The target is the minor tail protein of an unclassified Caudoviricetes phage, possibly just one domain of it.

Target sequence: MTTLSEIRTALAQTIKEGVDKPLHVYETVEEVANAPCIMIEPFRADYEGAFQRGMHTWEMYVFVLASRAPGSATGQKLLDQMVSGSGPNSVVQILDANPKLGGLHGVDDAACYGMKGYGGSFEWAKVAHVGAILQVRVLIDPDA

Starting antibody Fv, with heavy chain (HC) and light chain (LC) each numbered sequentially: VH: EVQLQESGPSLVKPSQTLSLTCSVTGDFKQFGSFSWIRKFPGNKLEYMGYIFGKWFKVYHPSLKSRISITRDTSKNQYYLQLNSVTTEDTATYYCASEDRFVWGAGTTVTVSS VL: DIVLTQSPATLSVTPGDSVSLSCRASQSQRSAVHWYQQKSHESPRLLIKYGGKRHSGIPSRFSGSGSGTDFTLSINSVETEDFGMYFCQQENFFIDTFGGGTKLEIK

In silico complex, binder last:
Amino acid sequence: MTTLSEIRTALAQTIKEGVDKPLHVYETVEEVANAPCIMIEPFRADYEGAFQRGMHTWEMYVFVLASRAPGSATGQKLLDQMVSGSGPNSVVQILDANPKLGGLHGVDDAACYGMKGYGGSFEWAKVAHVGAILQVRVLIDPDA
Amino acid sequence: EVQLQESGPSLVKPSQTLSLTCSVTGDFKQFGSFSWIRKFPGNKLEYMGYIFGKWFKVYHPSLKSRISITRDTSKNQYYLQLNSVTTEDTATYYCASEDRFVWGAGTTVTVSS
Amino acid sequence: DIVLTQSPATLSVTPGDSVSLSCRASQSQRSAVHWYQQKSHESPRLLIKYGGKRHSGIPSRFSGSGSGTDFTLSINSVETEDFGMYFCQQENFFIDTFGGGTKLEIK
Repeated sequence: MTTLSEIRTALAQTIKEGVDKPLHVYETVEEVANAPCIMIEPFRADYEGAFQRGMHTWEMYVFVLASRAPGSATGQKLLDQMVSGSGPNSVVQILDANPKLGGLHGVDDAACYGMKGYGGSFEWAKVAHVGAILQVRVLIDPDA
Repeated sequence: EVQLQESGPSLVKPSQTLSLTCSVTGDFKQFGSFSWIRKFPGNKLEYMGYIFGKWFKVYHPSLKSRISITRDTSKNQYYLQLNSVTTEDTATYYCASEDRFVWGAGTTVTVSS
Repeated sequence: DIVLTQSPATLSVTPGDSVSLSCRASQSQRSAVHWYQQKSHESPRLLIKYGGKRHSGIPSRFSGSGSGTDFTLSINSVETEDFGMYFCQQENFFIDTFGGGTKLEIK
């Protein structure tokens, strides 16, 4: 059965490969440093097949973070492109084009269903960024 | 299960700061998402903002200049501060767990002279 | 902001009636809405998540349907305990928003 770690890694890699600019990927909040970056956390999981009979559902939050510093316009522009519903750097479009997350076993579908928290503040230790959350649903066939 | 309980003053004077505490008990994740929501007289609900873990915060744009949401993980508590209140801030204030769909019982705050 | 418009504002019924409550979103929702019930002096209670999934412990007389911009909460054979306020909520745009509510009251 597909694990959370596998889903997180495949989702991050799919997004990173789909975006046409450098993008850092961090596995934990403690590691977050350079922007622009993403960090992915689960928000909800449903093992009862709420969206499709027999499928496990993972709601994943993709935190897209950019530097607040003056002169960081490139990272902020990339953030805006990633959270847009269309365009070559749109995560909605990237996942619509790659709904199997590069062929990760058990993935039936992955889709960005929303964006939340645009302009939100990230603060951990001495690191401060601005960001948004992309809401991604991943359907997993537990029998695959 | 997660249980939430709001606490704080029931009466606040205009221009003062409203401070509320949400105490959380039961089974929850350290990085859970918790929000503050208020219900005005007349049953209108307003989502005031939320905190994910202790490191990501989002505020309603109309409140951004005077709202603060914070967390103390050692006490399992979340806090709301709303500065410079007016009578229009009279409402029932709820804290909620976003990932568990659970709301606290609410605390009614009246802003009046 | 996503505006959720609930109708009717008030619905007066007799126990045993079946009813439908409407929630219309100002933009298409790739995910559906959630439905809450709130009785006087109580916290909101989740009834239906993702437009159609009944939350644990919610009676089967409650059901949800709809997609895109139009969502419906249905209550088959209203019971006396069902009177109160009903709200829809969306959580997948800039910041969460709620509908204005439908009051279900005894006729």

Nothing here comes from a binding experiment; every structure and every outcome is a computed prediction.

We begin in CDR-H2, with HC Phe56 to Ile. Predicted affinity decreases. The phenylalanine lies across the target's Phe63, Gly120 to Phe122, and Gly131 to Ile133. Isoleucine keeps Phe63, Phe122 and Ile133 and picks up Trp124, but leaves the small residues between them, and the binder shifts. Glycine and alanine make a shallow floor, which probably suits a flat ring better than a branched chain.

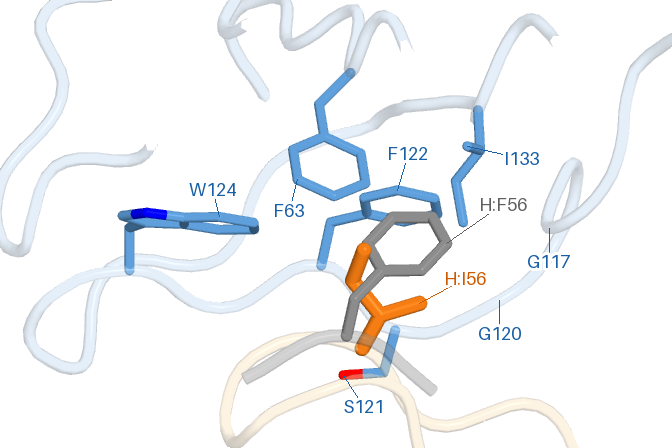
HC Phe56 to Ile near target Phe63, Phe122 and Ile133, with the old side chain gray, the new one orange and the target blue. These views use one predicted model apiece and draw its polar contacts as dashes; some don't hold up in repeat predictions, and the text doesn't count them.

Returning to the starting design, we combine HC Ser33 to Pro, LC Tyr50 to Trp and LC Glu91 to Leu. This variant is less likely to bind, by the model. Proline rests more fully against target Phe43. However, tryptophan trades the tyrosine's hydrogen bonds with target Arg44 and Glu59 for contact with Tyr113, and leucine cannot keep the glutamate's salt bridge to Arg44. Losing those polar partners may be the cost, though the substitutions are not tested separately.

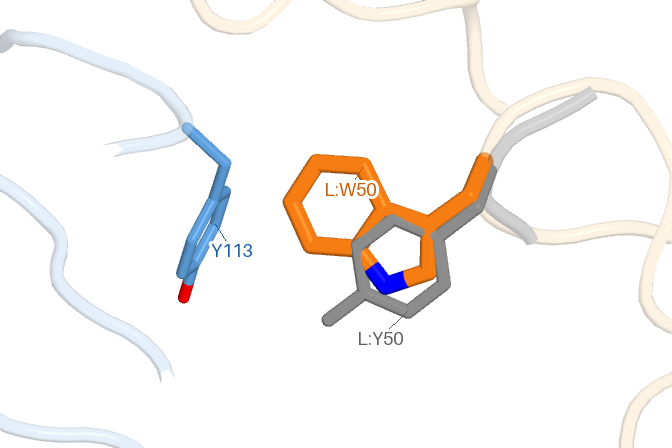
LC Tyr50 to Trp beside target Tyr113, with the old binder overlaid on the new pose.

Now take LC Ile95 to Phe, in CDR-L3. Predicted affinity increases, and this becomes the best design so far. Neither side chain makes a lasting contact with the target, but nearby LC Asn92 gains a hydrogen bond to target Gln135. Perhaps the ring helps from behind the interface, by settling the loop.

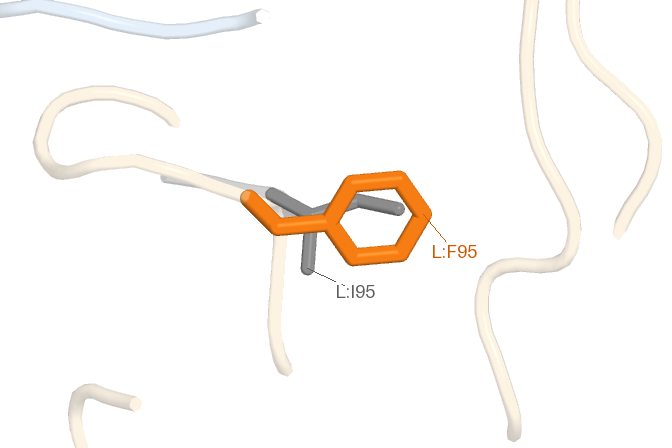
LC Ile95 to Phe, with no target residue near enough to draw.

With Phe95 in place, we try LC Phe93 to Lys, and predicted affinity decreases sharply. The phenylalanine's main chain forms a hydrogen bond with that of target Met115, whereas lysine only grazes that residue. LC Glu91 also loses its backbone bond to target Gln135. Any amino acid here could in principle use its main chain, so the side chain may matter through how it positions CDR-L3.

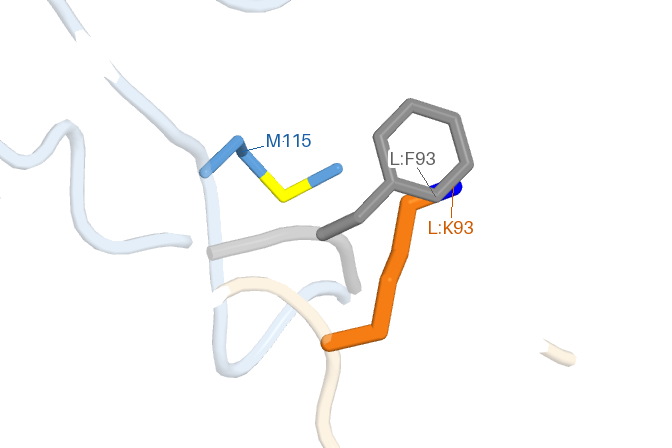
LC Phe93 to Lys next to target Met115.

In CDR-H3, we change HC Phe101 to Trp. By the model, the variant is less likely to bind than the best design so far. Both rings lie against target Arg44, but the bond from LC Asn92 to target Gln135 disappears. The larger ring may disturb its surroundings, although the local contacts offer little explanation.

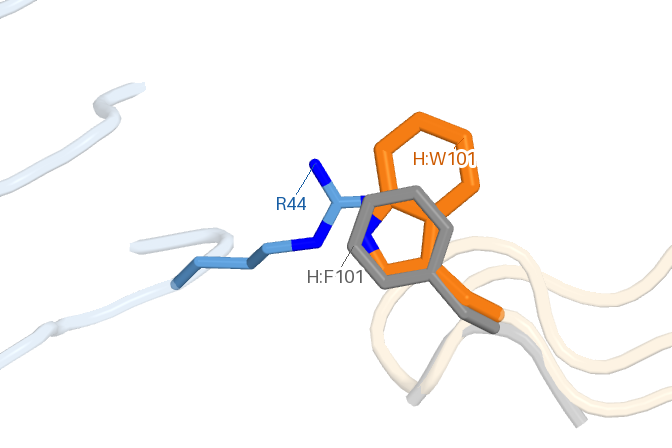
HC Phe101 to Trp against target Arg44.

Next, HC Phe101 to Trp is joined by HC Lys57 to Thr and LC Asn92 to Arg. Predicted affinity decreases steeply. Threonine retains the main-chain bond to target Ser121, and tryptophan still meets Arg44. Arginine, though, gives up the asparagine's packing on target Tyr113 and its bonds to Met115 and Gln135, while the salt bridge from LC Glu91 to target Arg44 breaks. That makes position 92 a suspect, without isolating it.

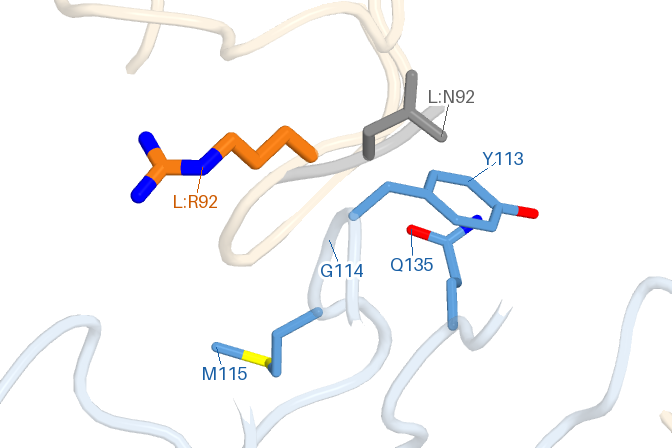
LC Asn92 to Arg among target Tyr113, Gly114, Met115 and Gln135.

HC Phe52 to Tyr adds a single hydroxyl to CDR-H2. The model makes this variant much less likely to bind. Either ring touches target Glu41, Tyr61 and Phe63, and the losses appear in the other chain, where LC Asn92 and LC Phe94 drop bonds to target Gln135 and Met115, respectively. A hydroxyl may be awkward to accommodate here, but the contacts do not explain so large an effect.

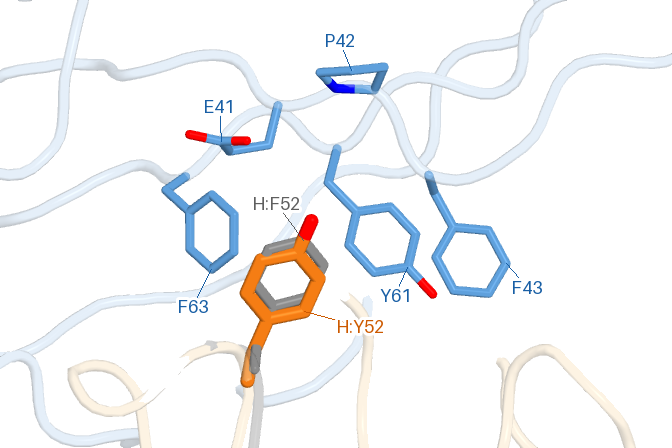
HC Phe52 to Tyr near target Glu41, Tyr61 and Phe63.

One position along, we try HC Gly53 to Ser. Predicted affinity decreases by a wide margin. Neither residue has a steady target partner. Even so, HC Trp55 leaves target Glu41 and LC Asn92 leaves Tyr113 and Gln135, although LC Lys53 gains a salt bridge to target Asp46. Glycine allows backbone angles that other residues resist, and CDR-H2 may need that freedom.

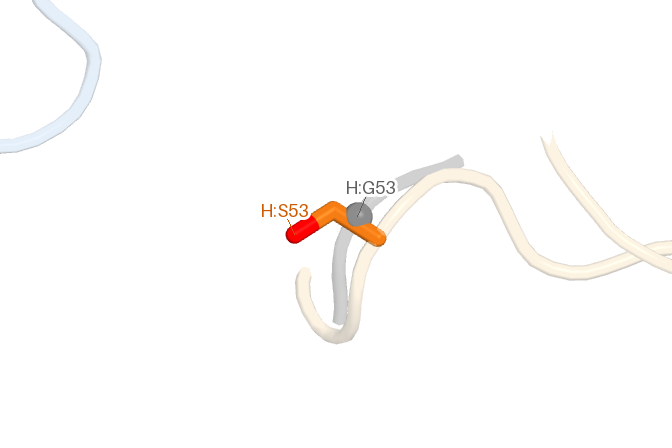
HC Gly53 to Ser, with no target residue within drawing range.

Consider HC Lys57 to Arg together with LC Tyr50 to Phe and LC Phe93 to Ile. Binding becomes far less likely, by the model. Arginine preserves the main-chain bond to target Ser121. Removing the tyrosine's hydroxyl removes its hydrogen bonds to target Arg44 and Glu59, and isoleucine leans on Met115 without the former backbone bond. Either LC substitution could contribute, and we cannot divide the blame.

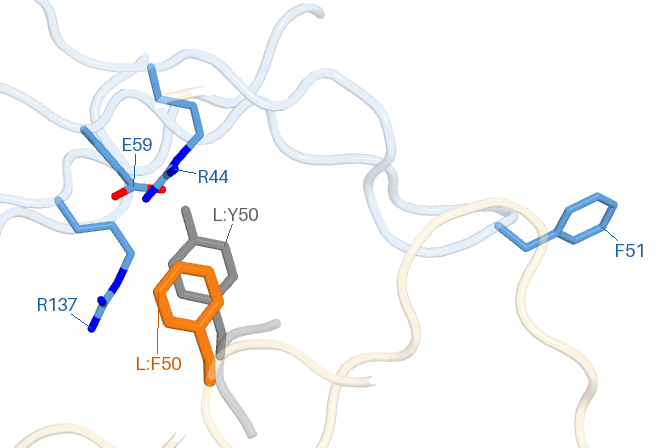
LC Tyr50 to Phe near target Arg44, Phe51, Glu59 and Arg137.

Moving to CDR-L1, we make LC Ser31 to Asp, and predicted affinity decreases. Serine sits against target Tyr113 and forms a hydrogen bond with Arg137. You might expect aspartate to pair with that arginine, but it does not, and it hardly reaches Tyr113. LC Glu91 also loses its hold on target Arg44 and Gln135. A nearby opposite charge apparently helps little without suitable geometry.

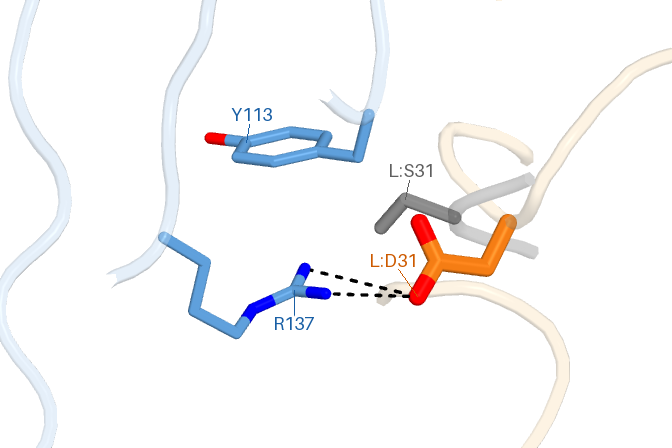
LC Ser31 to Asp beside target Tyr113 and Arg137.

Back in CDR-H2, the substitution is HC Tyr50 to Val. This variant is far less likely to bind, by the model. Tyrosine spans target Lys116 and Ile133, while valine reaches neither. The binder moves, making new contacts through CDR-H1 but breaking the main-chain bond from HC Trp55 to target Glu123. The long aromatic side chain seems to help fix the binding orientation.

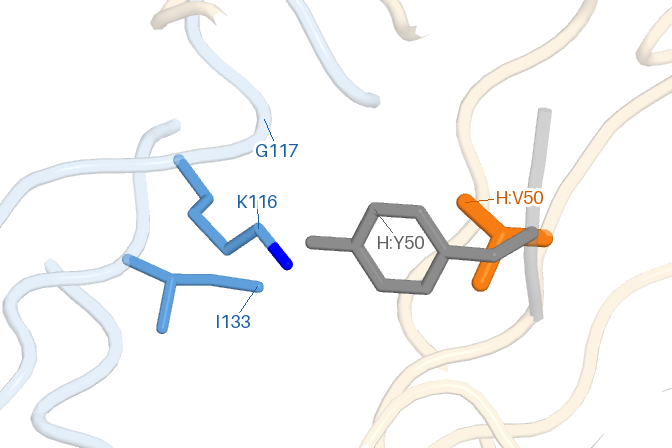
HC Tyr50 to Val near target Lys116, Gly117 and Ile133.

We revisit CDR-L3 with LC Phe93 to Met. Predicted affinity decreases, though less than with lysine. Methionine keeps the main-chain bond to target Met115, yet packing is lost elsewhere, including that of LC Asn92 on target Tyr113. An uncharged chain may be a closer substitute than a charged one, while still supporting the loop less well than the ring.

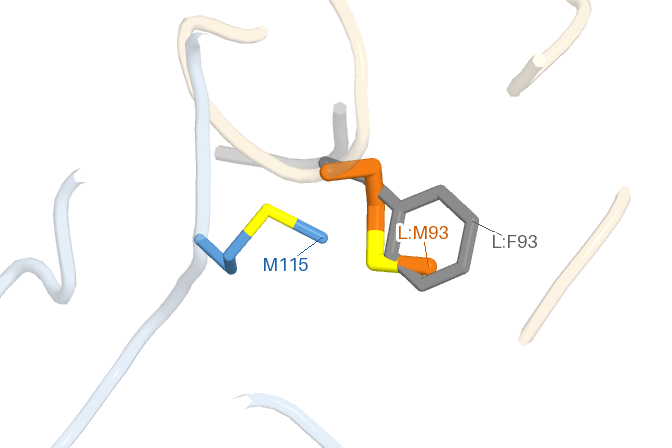
LC Phe93 to Met next to target Met115.

Now we combine HC Phe52 to Val, HC Lys57 to Arg and LC Lys53 to Arg. There is a large decrease in predicted affinity. Valine touches target Tyr61 and Phe63 but falls short of Glu41. HC Arg57 keeps the backbone bond to target Ser121, while LC Arg53 loses the lysine's contact with Ala50. HC Glu98 also lets go of target Phe43 and Arg44. The losses are spread out, so no single cause can be assigned.

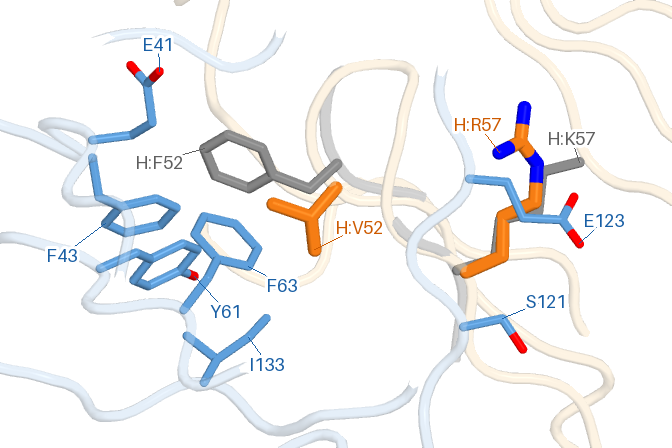
HC Phe52 to Val and HC Lys57 to Arg, with target Glu41, Tyr61, Phe63 and Ser121.

Another variant brings together HC Lys54 to Ser, HC Val58 to Leu and HC Asp99 to Asn. It is more likely to bind, by the model, and takes over as the best design so far. Serine largely gives up the lysine's contact with target Trp124. Leucine extends the valine's contact with target Gly117 to Gly120 as well. Asparagine still lies against target Phe43 and adds a hydrogen bond to its backbone, plausibly because an amide can donate where a carboxylate cannot. The gain belongs to the three as a group, and all are carried forward.

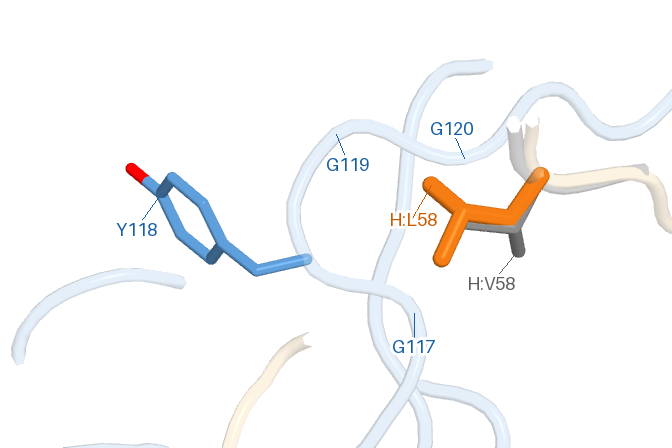
HC Val58 to Leu alongside target Gly117 to Gly120.

On that background, we make LC Asp96 to Gln in CDR-L3. Predicted affinity decreases markedly. Aspartate forms a salt bridge with target Lys116, which neutral glutamine scarcely touches. The framework residue HC Tyr47 loses its hydrogen bond to the same lysine, and the CDR-L3 backbone bonds rearrange. The negative charge probably organizes several contacts around Lys116.

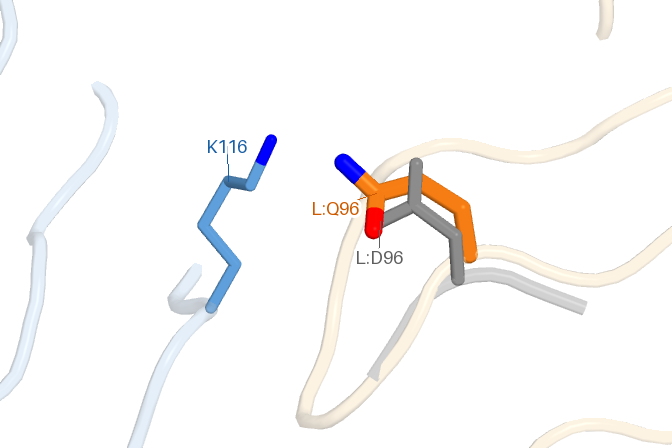
LC Asp96 to Gln beside target Lys116.

Next come HC Phe52 to Val, HC Phe56 to Trp and LC Ser31 to Trp. By the model, binding is much less likely. HC Trp56 reaches target Leu65 but leaves Ser121, and LC Trp31 spreads over target Val92 and Tyr113 to Met115. Valine gains target Ile133 while losing Glu41 and Phe63. The binder shifts, suggesting that this redistribution of bulk spoils the fit despite the new contacts.

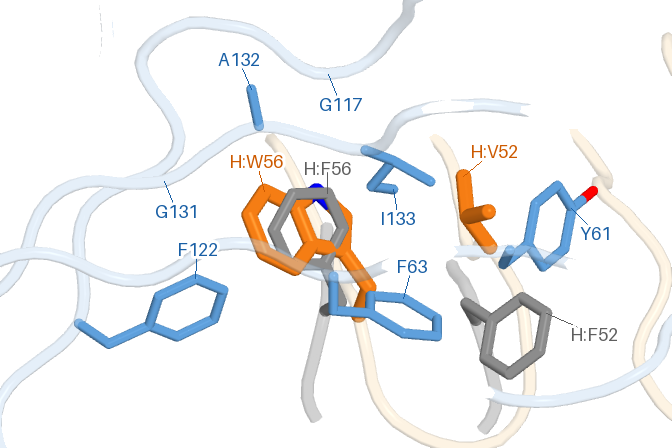
HC Phe56 to Trp and HC Phe52 to Val, with target Tyr61, Phe63, Phe122 and Ile133.

We then try HC Phe52 to Ile, LC Ser31 to Tyr and LC Tyr50 to Ser. Predicted affinity decreases substantially. Isoleucine retains target Tyr61 and Phe63 but misses Glu41, and LC Tyr31 meets only Tyr113, as serine did. LC Ser50 loses all the tyrosine's contacts, with target Arg44, Phe51 and Glu59. Removing two interface rings is a plausible cause, though neither change is isolated.

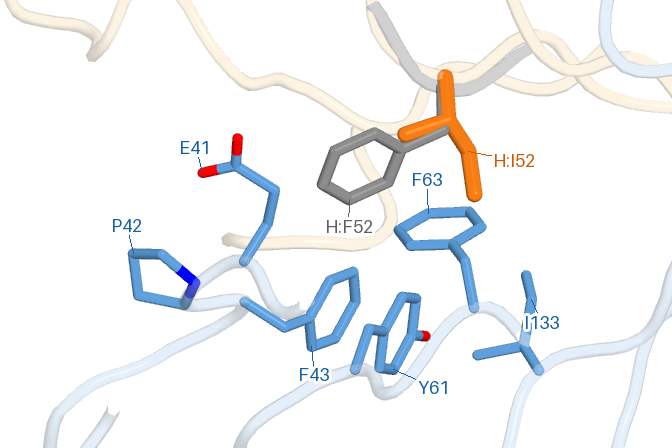
HC Phe52 to Ile near target Glu41, Tyr61, Phe63 and Ile133.

The overall best design therefore carries LC Ile95 to Phe, HC Lys54 to Ser, HC Val58 to Leu and HC Asp99 to Asn. By the model, it is far more likely to bind than the starting design, and its interface is predicted with confidence.

Final sequence: VH: EVQLQESGPSLVKPSQTLSLTCSVTGDFKQFGSFSWIRKFPGNKLEYMGYIFGSWFKLYHPSLKSRISITRDTSKNQYYLQLNSVTTEDTATYYCASENRFVWGAGTTVTVSS VL: DIVLTQSPATLSVTPGDSVSLSCRASQSQRSAVHWYQQKSHESPRLLIKYGGKRHSGIPSRFSGSGSGTDFTLSINSVETEDFGMYFCQQENFFFDTFGGGTKLEIK

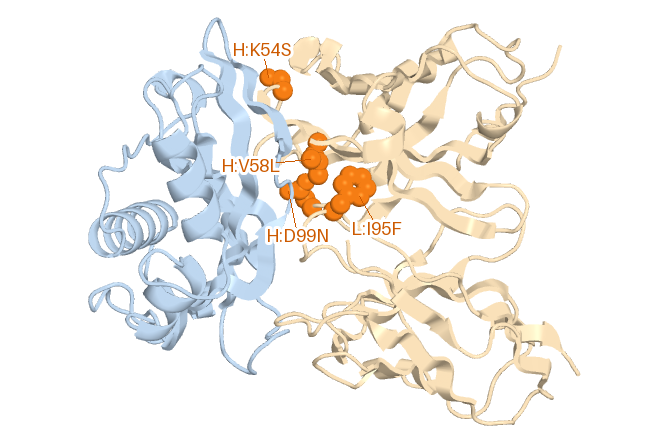
The final complex, with the target pale blue, the binder pale orange and the changed side chains as orange spheres.

So what does this target want? The predictions favor aromatic side chains in CDR-H2, spread over the target strands bearing Tyr61, Phe63, Phe122 and Ile133. That means tyrosine at HC 50 and phenylalanine at HC 52 and 56, with glycine at HC 53. HC Trp55, never varied, covers a broad patch and joins HC Lys57 in main-chain bonding to the target.

They also favor polar partners for two positive charges. Target Lys116 pairs with LC Asp96 and HC Glu98, while target Arg44 is met by LC Glu91 and the hydroxyl of LC Tyr50, with HC Phe101 alongside. CDR-L3 follows the target backbone at Met115 and Gly117, and does best with asparagine at LC 92 and phenylalanine at LC 93 and 95. Serine, leucine and asparagine at HC 54, 58 and 99 are favored as a set.

The changes to avoid, by the model, are shrinking the CDR-H2 rings, adding a hydroxyl at HC 52, enlarging HC Gly53 or Phe101, neutralizing LC Asp96, and placing aspartate at LC 31 or lysine at LC 93.